Minibinder design against a Pseudomonas DUF2383 domain-containing protein

The target was a DUF2383 domain-containing protein from Pseudomonas.

Target sequence: MPTLDKTIAHLTRLQAICVEGRRTCRLLASGAQDALLRDFLGERERDYSALIVCLQIQITTYGGRATWHVSLAGLWQRCWYELTSLFAPTNDRTRLEVALRLETRSRRGFESLLAQELSPEFHQQLDGYHQRTIAAVKQLQSALEQWPHLDTLKREHHPDSEQIDSERHPHKWGQGT

Starting binder sequence: MEFTDEEYEIVDDVFNKLLMAVFNGHPGPDEESFRRAVRIFRRYGDEESAAFFEEAYRRVRRR

Structure prediction before any mutation:
């Protein structure tokens, strides 16, 4: 049936995103200056690693061919150009921007796959990972919004009577309890 | 083209080291590992990938 071929295509596409996501998280974590950012990227890397396996199982279940390894030069070449075109000598703000682009692409990949005809069990499993990706997008957006305060964007207004908000240090990634 | 798991890991390791060199200033892959990755692409007739890896390696060596 054509819809099954479409489902396999969406599974394969999300798997490719996860392979790139795992690589990107490792690269960013290796250079990250903030320890909580490294921990966040480590958690995301583990999710991408688990997803690669989970998607492979589903591709096989739907009768697809189990070739989840990226063996085409185009995939490595695309990854290279995307990362090197975004990266100058980097700081953690740039790492946040790259991570946000990755997680946004991942979120869209989940949305596309979840729109396909999936077994209820697999759909529920994907929902778990999808929610974690949504949370990752929100955490990265929040950190980027807070970055101008940390970078001291030459704030001209003086919070002389508002220094009480000084104890609200930036929301850290891995601190959510 | 279907790499074996071992061939994929050899190529992917070299690719990650090339990225780390450009991105984080790391030394990059050693020459032997790089040559192994290129030989794998050539064994499968993938000259585009081989040329891409050679150019990336050249960039890393010249900085």
């Amino acid at each position: 049936m054509p819809t099954l071929d479409k489902t396999i295509a969406h599974l394969t596409r999300l798997q490719a995103i996860c392979v790139e996501g795992r690589r990107t998280c490792r690269l960013l974590a290796s250079g990250a200056q903030d320890a909580l950012l490294r921990d966040f990227l480590g958690e995301r890397e583990r999710d991408y690693s688990a997803l690669i396996v989970c998607l492979q199982i589903q591709i096989t279940t739907y009768g697809g061919r189990a070739t989840w390894h990226v063996s085409l030069a185009g995939l490595w070449q695309r990854c290279w150009y995307e990362l090197t075109s975004l990266f100058a000598p980097t700081n953690d703000r740039t790492r946040l921007e790259v991570a946000l682009r990755l997680e946004t692409r991942s979120r869209r990949g989940f949305e596309s796959l979840l729109a396909q005809e999936l077994s209820p069990e697999f759909h529920q499993q994907l929902d778990g990972y999808h929610q974690r990706t949504i949370a990752a997008v929100k955490q990265l957006q929040s950190a980027l919004e807070q970055w101008p305060h940390l970078d001291t964007l030459k704030r001209e207004h003086h919070p002389d009577s508002e220094q009480i908000d000084s104890e609200r240090h930036p929301h850290k990634w891995g601190q959510g309890t | 083209m279907e790499f074996t798991d071992e061939e994929y890991e050899i190529v992917d390791d070299v690719f990650n080291k090339l990225l780390m060199a450009v991105f984080n200033g790391h030394p990059g892959p050693d020459e032997e590992s790089f040559r192994r990755a290129v030989r794998i692409f050539r064994r499968y007739g993938d000259e585009e990938s081989a040329a891409f890896f050679e150019e990336a390696y050249r960039r890393v060596r010249r900085r």

All structures were computed, and the effect of each mutation was inferred from how a prediction model rated the interface, so nothing here was measured.

1. Glu2→Gln + Phe41→Met left predicted binding about the same, and the starting design remained the baseline. In the binder's N-terminal loop, Glu2 had only grazed target Thr67, and Gln2 was similarly marginal against target His69. Phe41, in binder helix 2, had rested against target Trp76, whereas methionine made no consistent contact. That aromatic contact seemed dispensable, at least in this pairing.

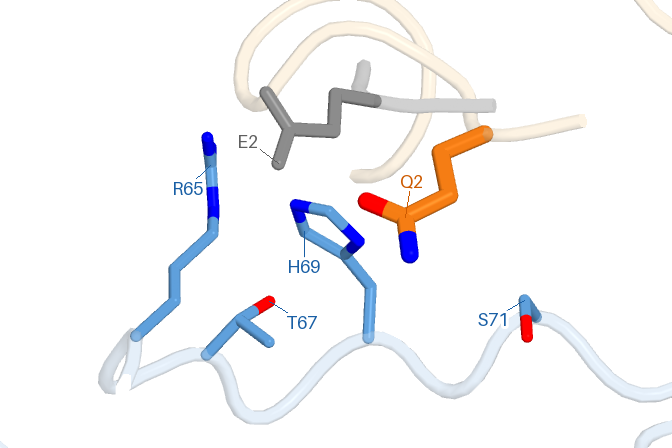
Glu2→Gln is shown near target Thr67 and His69, with the old side chain in gray, the new one in orange and target residues in blue. In every panel, a dashed line is a polar contact in that particular model; the description keeps to bonds found in a majority of the models.

2. Leu18→Arg + Phe52→Ser gave a poorer predicted binder and was dropped. Leu18 in binder helix 1 and Phe52 in helix 3 had both lain against target Trp80, with Phe52 also reaching target Gln77. The variant could not be placed reliably on the target. A charged and a small polar side chain probably made poor substitutes for the hydrophobic cover around the tryptophan ring.

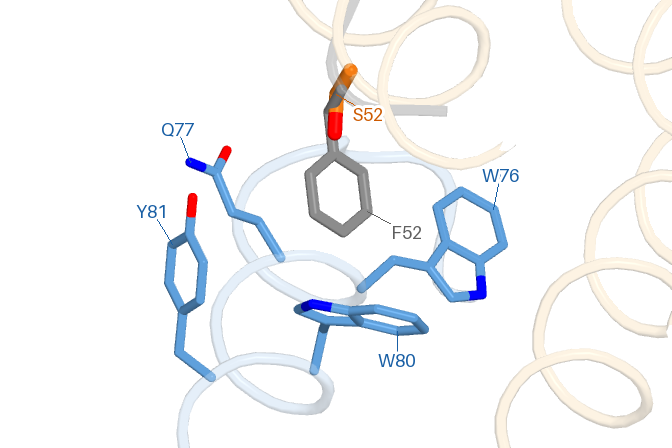
Phe52→Ser is overlaid on the baseline pose beside target Trp76, Gln77 and Trp80.

3. Asp12→Glu + Phe23→Met was predicted to diminish binding, so the baseline stood. In binder helix 1, Asp12 had formed a salt bridge with target Arg23 and a hydrogen bond to target Trp76, while Phe23 had sat against target Leu27, Leu28 and Phe87. No dependable pose emerged for the variant. Glutamate's extra length may have misplaced the carboxylate, or flexible methionine may have filled the hydrophobic patch less well than a ring.

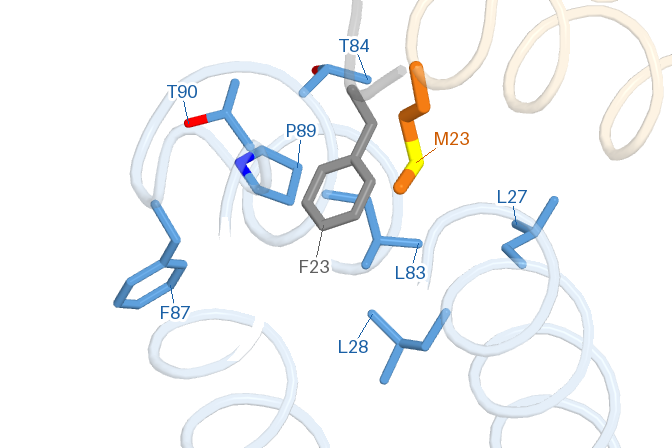
Phe23→Met is shown among target Leu27, Leu28, Leu83 and Phe87.

4. Phe53→Val, tried alone, made a poorer predicted binder and was not kept. Phe53 had reached from binder helix 3 to target Trp76. The variant's position on the target was uncertain, but valine was probably too short to replace the ring. As a β-branched residue, it may also have suited the helix less well.

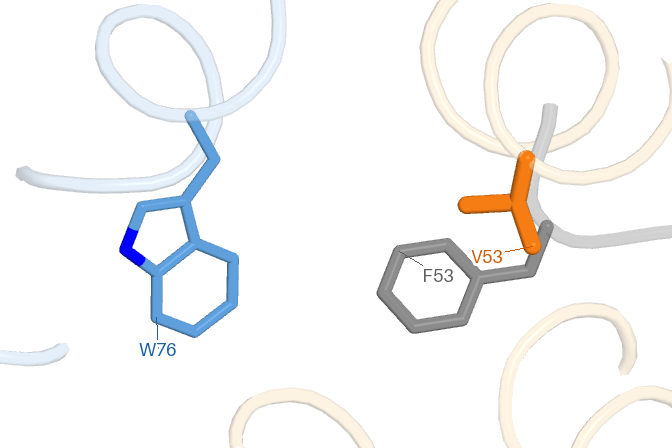
Phe53→Val is shown next to target Trp76.

5. With Asp12→Gly + Asn24→Phe, predicted binding diminished, and neither mutation was retained. Glycine removed the carboxylate that had engaged target Arg23 and Trp76, and it could have loosened binder helix 1. Asn24, in the same helix, had only brushed target Leu27, Ser30, Gly31 and Arg95. Without a trustworthy pose, it was unclear whether phenylalanine fitted there.

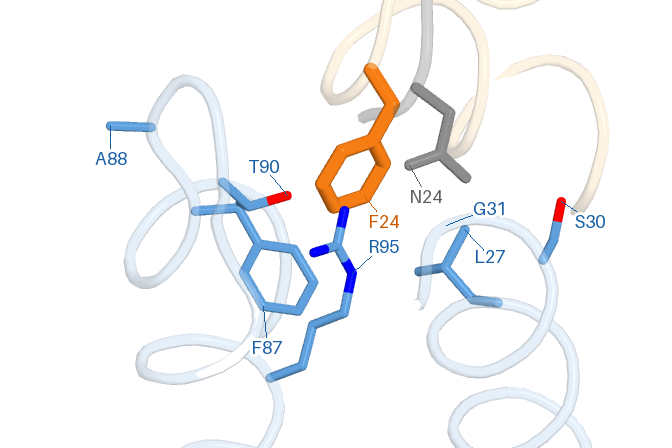
Asn24→Phe is overlaid on the baseline pose near target Leu27, Ser30, Gly31 and Arg95.

6. Glu2→Arg + Glu48→Pro made no appreciable difference to predicted binding and was set aside. The binder gave up faint contacts from Glu2 to target Thr67 and from Glu48, in helix 3, to target Gln77. Binder Phe23 also lost touch with target Leu28. Tolerance of both a charge reversal and a proline suggested that the two glutamates contributed little to this interface.

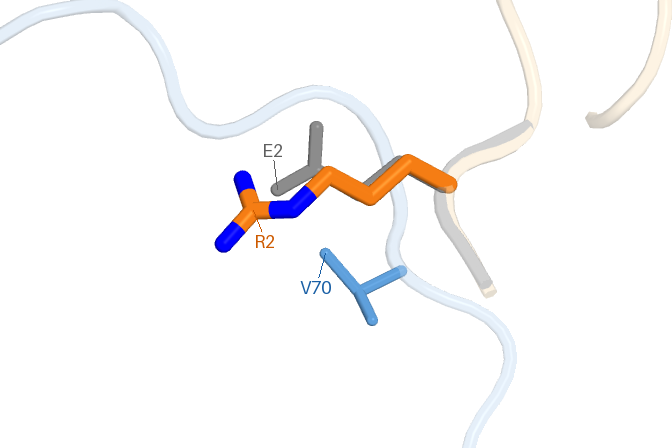
Glu2→Arg is shown near target Val70, with the old binder overlaid on the new pose.

7. Ala56→Leu was neither a better nor a poorer predicted binder, and alanine stayed. Both side chains met target Trp80 from binder helix 3. Elsewhere, binder Phe3, Met20 and Phe23 gained contacts with target Leu72, Arg26 and Trp80, respectively, while binder Leu18 lost target Trp80 and binder Phe23 lost target Leu28. The extra bulk appeared to redistribute the packing without improving it.

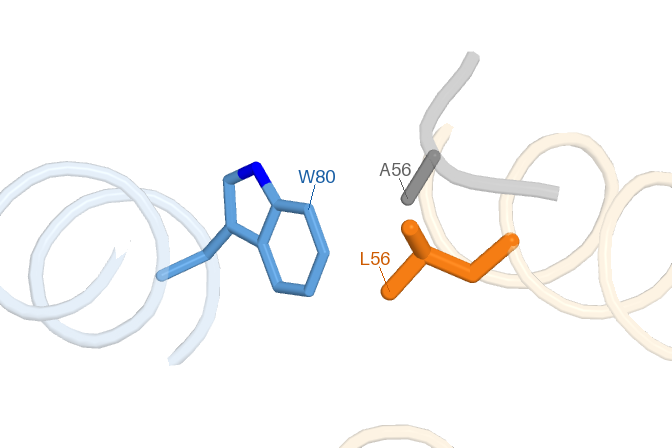
Ala56→Leu is shown beside target Trp80.

8. Phe3→Leu + Ser49→Asn was predicted to boost binding greatly and became the baseline. In binder helix 3, Ser49 had made no lasting target contact, but Asn49 hydrogen-bonded to target Gln77. In the N-terminal loop, Leu3 only skimmed target Trp76, against which Phe3 had packed. Binder His26 also gained a hydrogen bond to target Ser30. The longer reach of the asparagine amide was a plausible explanation, although the two mutations were not tested separately.

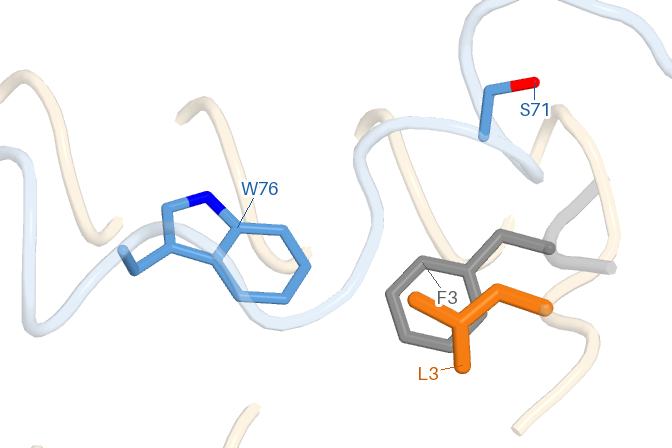
Phe3→Leu is shown with target Ser71 and Trp76.

9. Glu48→Asp left predicted binding essentially level with the new baseline and was not adopted. Binder Glu48 now leaned on target Gln77, and the shorter aspartate kept the charge but hardly reached that residue. Close packing from this position therefore seemed to matter little.

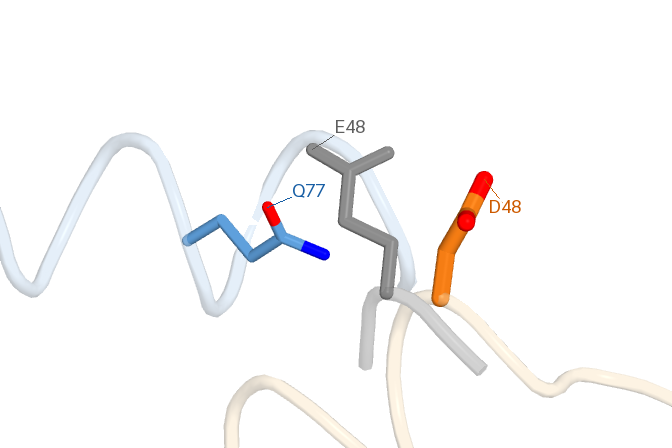
Glu48→Asp is shown next to target Gln77.

10. Val22→Leu produced a far better predicted binder and was carried forward. This position, late in binder helix 1, contacted target Trp80 before and after the mutation, and neighboring binder Phe23 gained a contact with target Thr84. Leucine reaches farther than valine and favors helices more, so it may have fitted the indole more closely or steadied this end of the helix. The contacts alone did not account for the size of the gain.

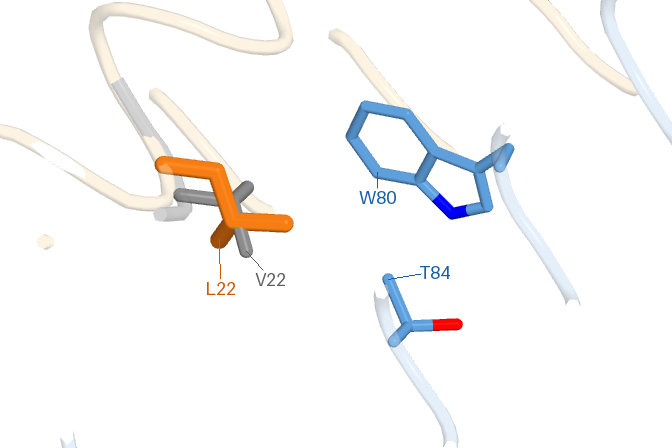
Val22→Leu is shown with target Trp80 and Thr84.

11. Leu3→Tyr + Arg59→Glu was predicted to diminish binding and was discarded. Binder Tyr3 kept the backbone hydrogen bond that Leu3 made to target His69 in this baseline, and it added a contact with target Ala73. Binder Phe23 also picked up target Pro89. In binder helix 3, Arg59 had lightly touched target Trp80, while Glu59 had no regular partner. These contacts did not readily explain the decline, which could have come from the bulkier ring or the reversed charge.

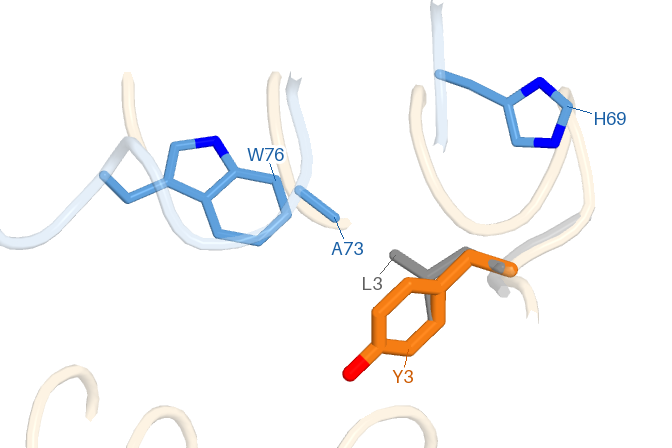
Leu3→Tyr is shown near target His69, Ala73 and Trp76.

12. Glu2→Asp + Val11→Ala yielded a better predicted binder, which became the baseline. Binder Asp2 settled against target Val70, which Glu2 had scarcely reached. In helix 1, Ala11 maintained valine's contact with target Trp76, and elsewhere binder Arg59 gained one with target Thr84. A small, helix-favoring alanine may have eased the fit around the tryptophan, but the loop mutation could equally have been responsible.

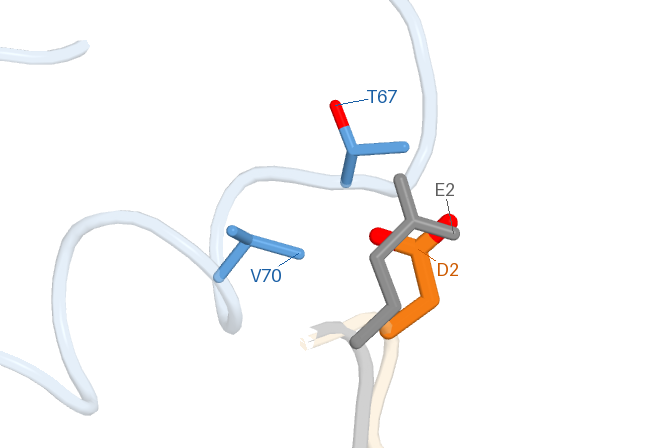
Glu2→Asp is shown with target Thr67 and Val70.

13. His26→Glu + Asn49→Ser was a far poorer predicted binder, so the baseline held. His26, in the binder loop after helix 1, had hydrogen-bonded to target Ser30, and glutamate made no stable contact in its place. Binder Asn24 lost its packing against that serine too. Binder Asn49 had hydrogen-bonded to target Gln77 and the backbone of target Ala73, whereas Ser49 merely grazed the alanine. Polar contacts thus disappeared at separate sites, and either loss could have contributed.

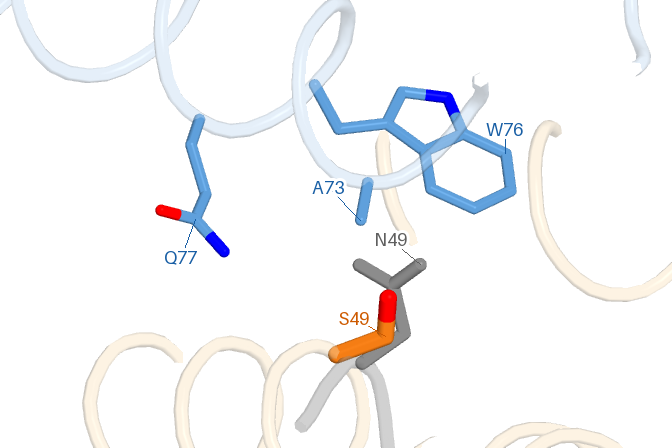
Asn49→Ser is shown beside target Ala73, Trp76 and Gln77.

14. Asn49→Ser + Phe53→Leu was predicted to diminish binding sharply and was not kept. Both mutations lay in binder helix 3, removing the amide that bonded to target Ala73 and Gln77 and a ring that met target Trp76. The variant had no reliable placement. The result was consistent with the losses in designs 4 and 13, but it could not apportion the effect between the positions.

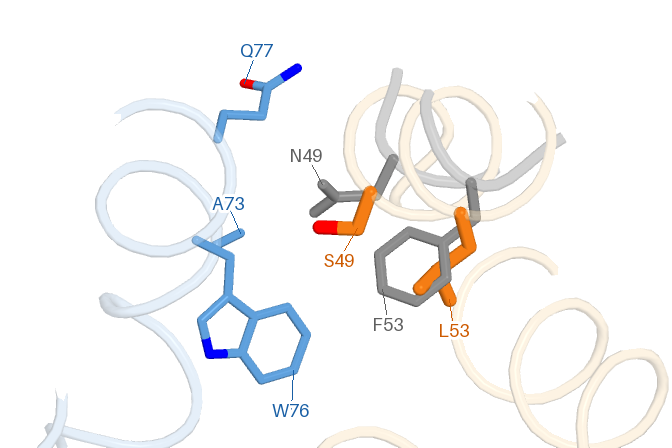
Asn49→Ser + Phe53→Leu is shown with target Ala73, Trp76 and Gln77.

15. With Phe41→Leu + Asn49→Ser, the design was a much poorer predicted binder, and the baseline was unchanged. Binder Leu41 still reached target Trp76, but Ser49 replaced asparagine's hydrogen bonds with only glancing contacts to target Ala73, Trp76 and Gln77. Binder Tyr8 and Arg59 also lost their packing against target His69 and Thr84, respectively. Because position 41 had tolerated methionine in design 1, and every return to Ser49 had accompanied a large drop, losing Asn49 was the likelier cause, though it was never isolated.

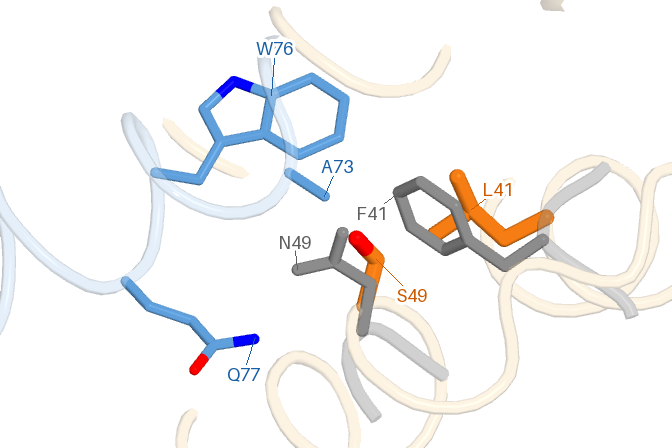
Phe41→Leu + Asn49→Ser is shown near target Ala73, Trp76 and Gln77.

16. Phe15→Val + Leu19→Tyr greatly diminished predicted binding and was dropped. From the middle of binder helix 1, Phe15 had spanned target Arg23, Trp76, Cys79 and Trp80, and Leu19 had lain against target Arg23, Trp80 and Leu83. How the variant would sit on the target remained uncertain. Valine may have left a cavity at the center of the interface, while tyrosine may have been too large or polar for leucine's place.

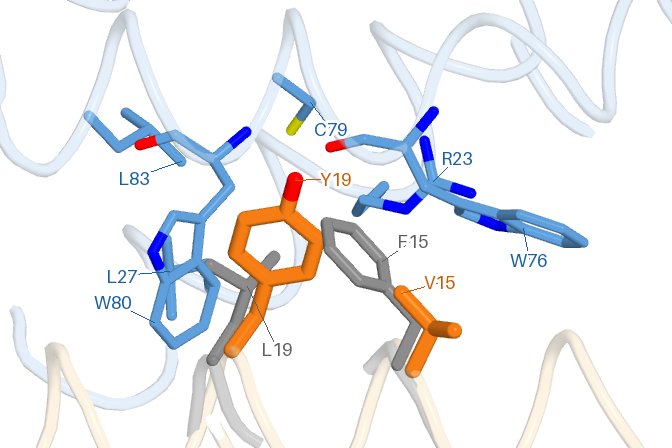
Phe15→Val + Leu19→Tyr is overlaid on the baseline pose among target Arg23, Trp76, Cys79, Trp80 and Leu83.

Design 12 was the best overall and a far better predicted binder than the start, with a confidently modelled interface. It carried Glu2→Asp + Phe3→Leu + Val11→Ala + Val22→Leu + Ser49→Asn.

Final binder sequence: MDLTDEEYEIADDVFNKLLMALFNGHPGPDEESFRRAVRIFRRYGDEENAAFFEEAYRRVRRR

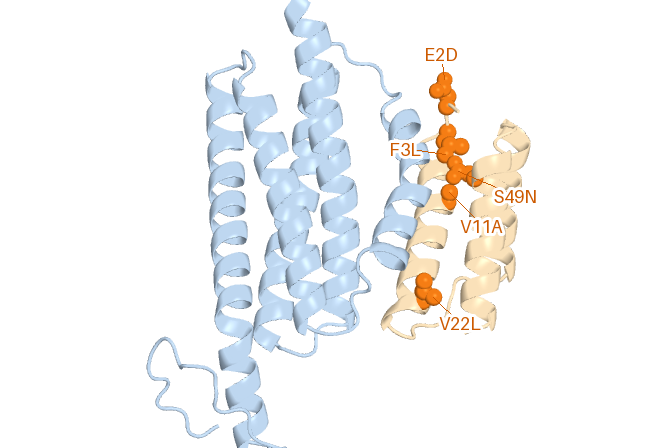
The final complex is shown with the target in pale blue, the binder in pale orange and the side chains that differ from the start as orange spheres.

The predictions favored a hydrophobic binder surface around target Trp76 and Trp80. Binder Phe15 and Phe52 contacted both rings. Binder Tyr8, Ala11, Phe41 and Phe53 lined the first, while Leu18, Leu19, Leu22 and Ala56 lined the second. Single mutations gave the clearest preferences, for leucine over valine at position 22 and phenylalanine over valine at position 53. Binder Met20 and Phe23 extended this surface toward target Leu27.

Around that core, the predictions favored polar side chains able to reach their partners. The best supported was binder Asn49, bonding to target Gln77 and the Ala73 backbone. The best design also retained Asp12 and Asn16 against target Arg23, Asp5 against target His69, and His26 against target Ser30, though none of these was tested alone. Binder positions 2, 48 and 56 tolerated some variety. The changes to avoid, judging mostly from paired mutations, were shortening Asn49, replacing Asp12, shrinking the aromatics at positions 15, 52 and 53, and putting charged or polar side chains into the hydrophobic cover of target Trp80.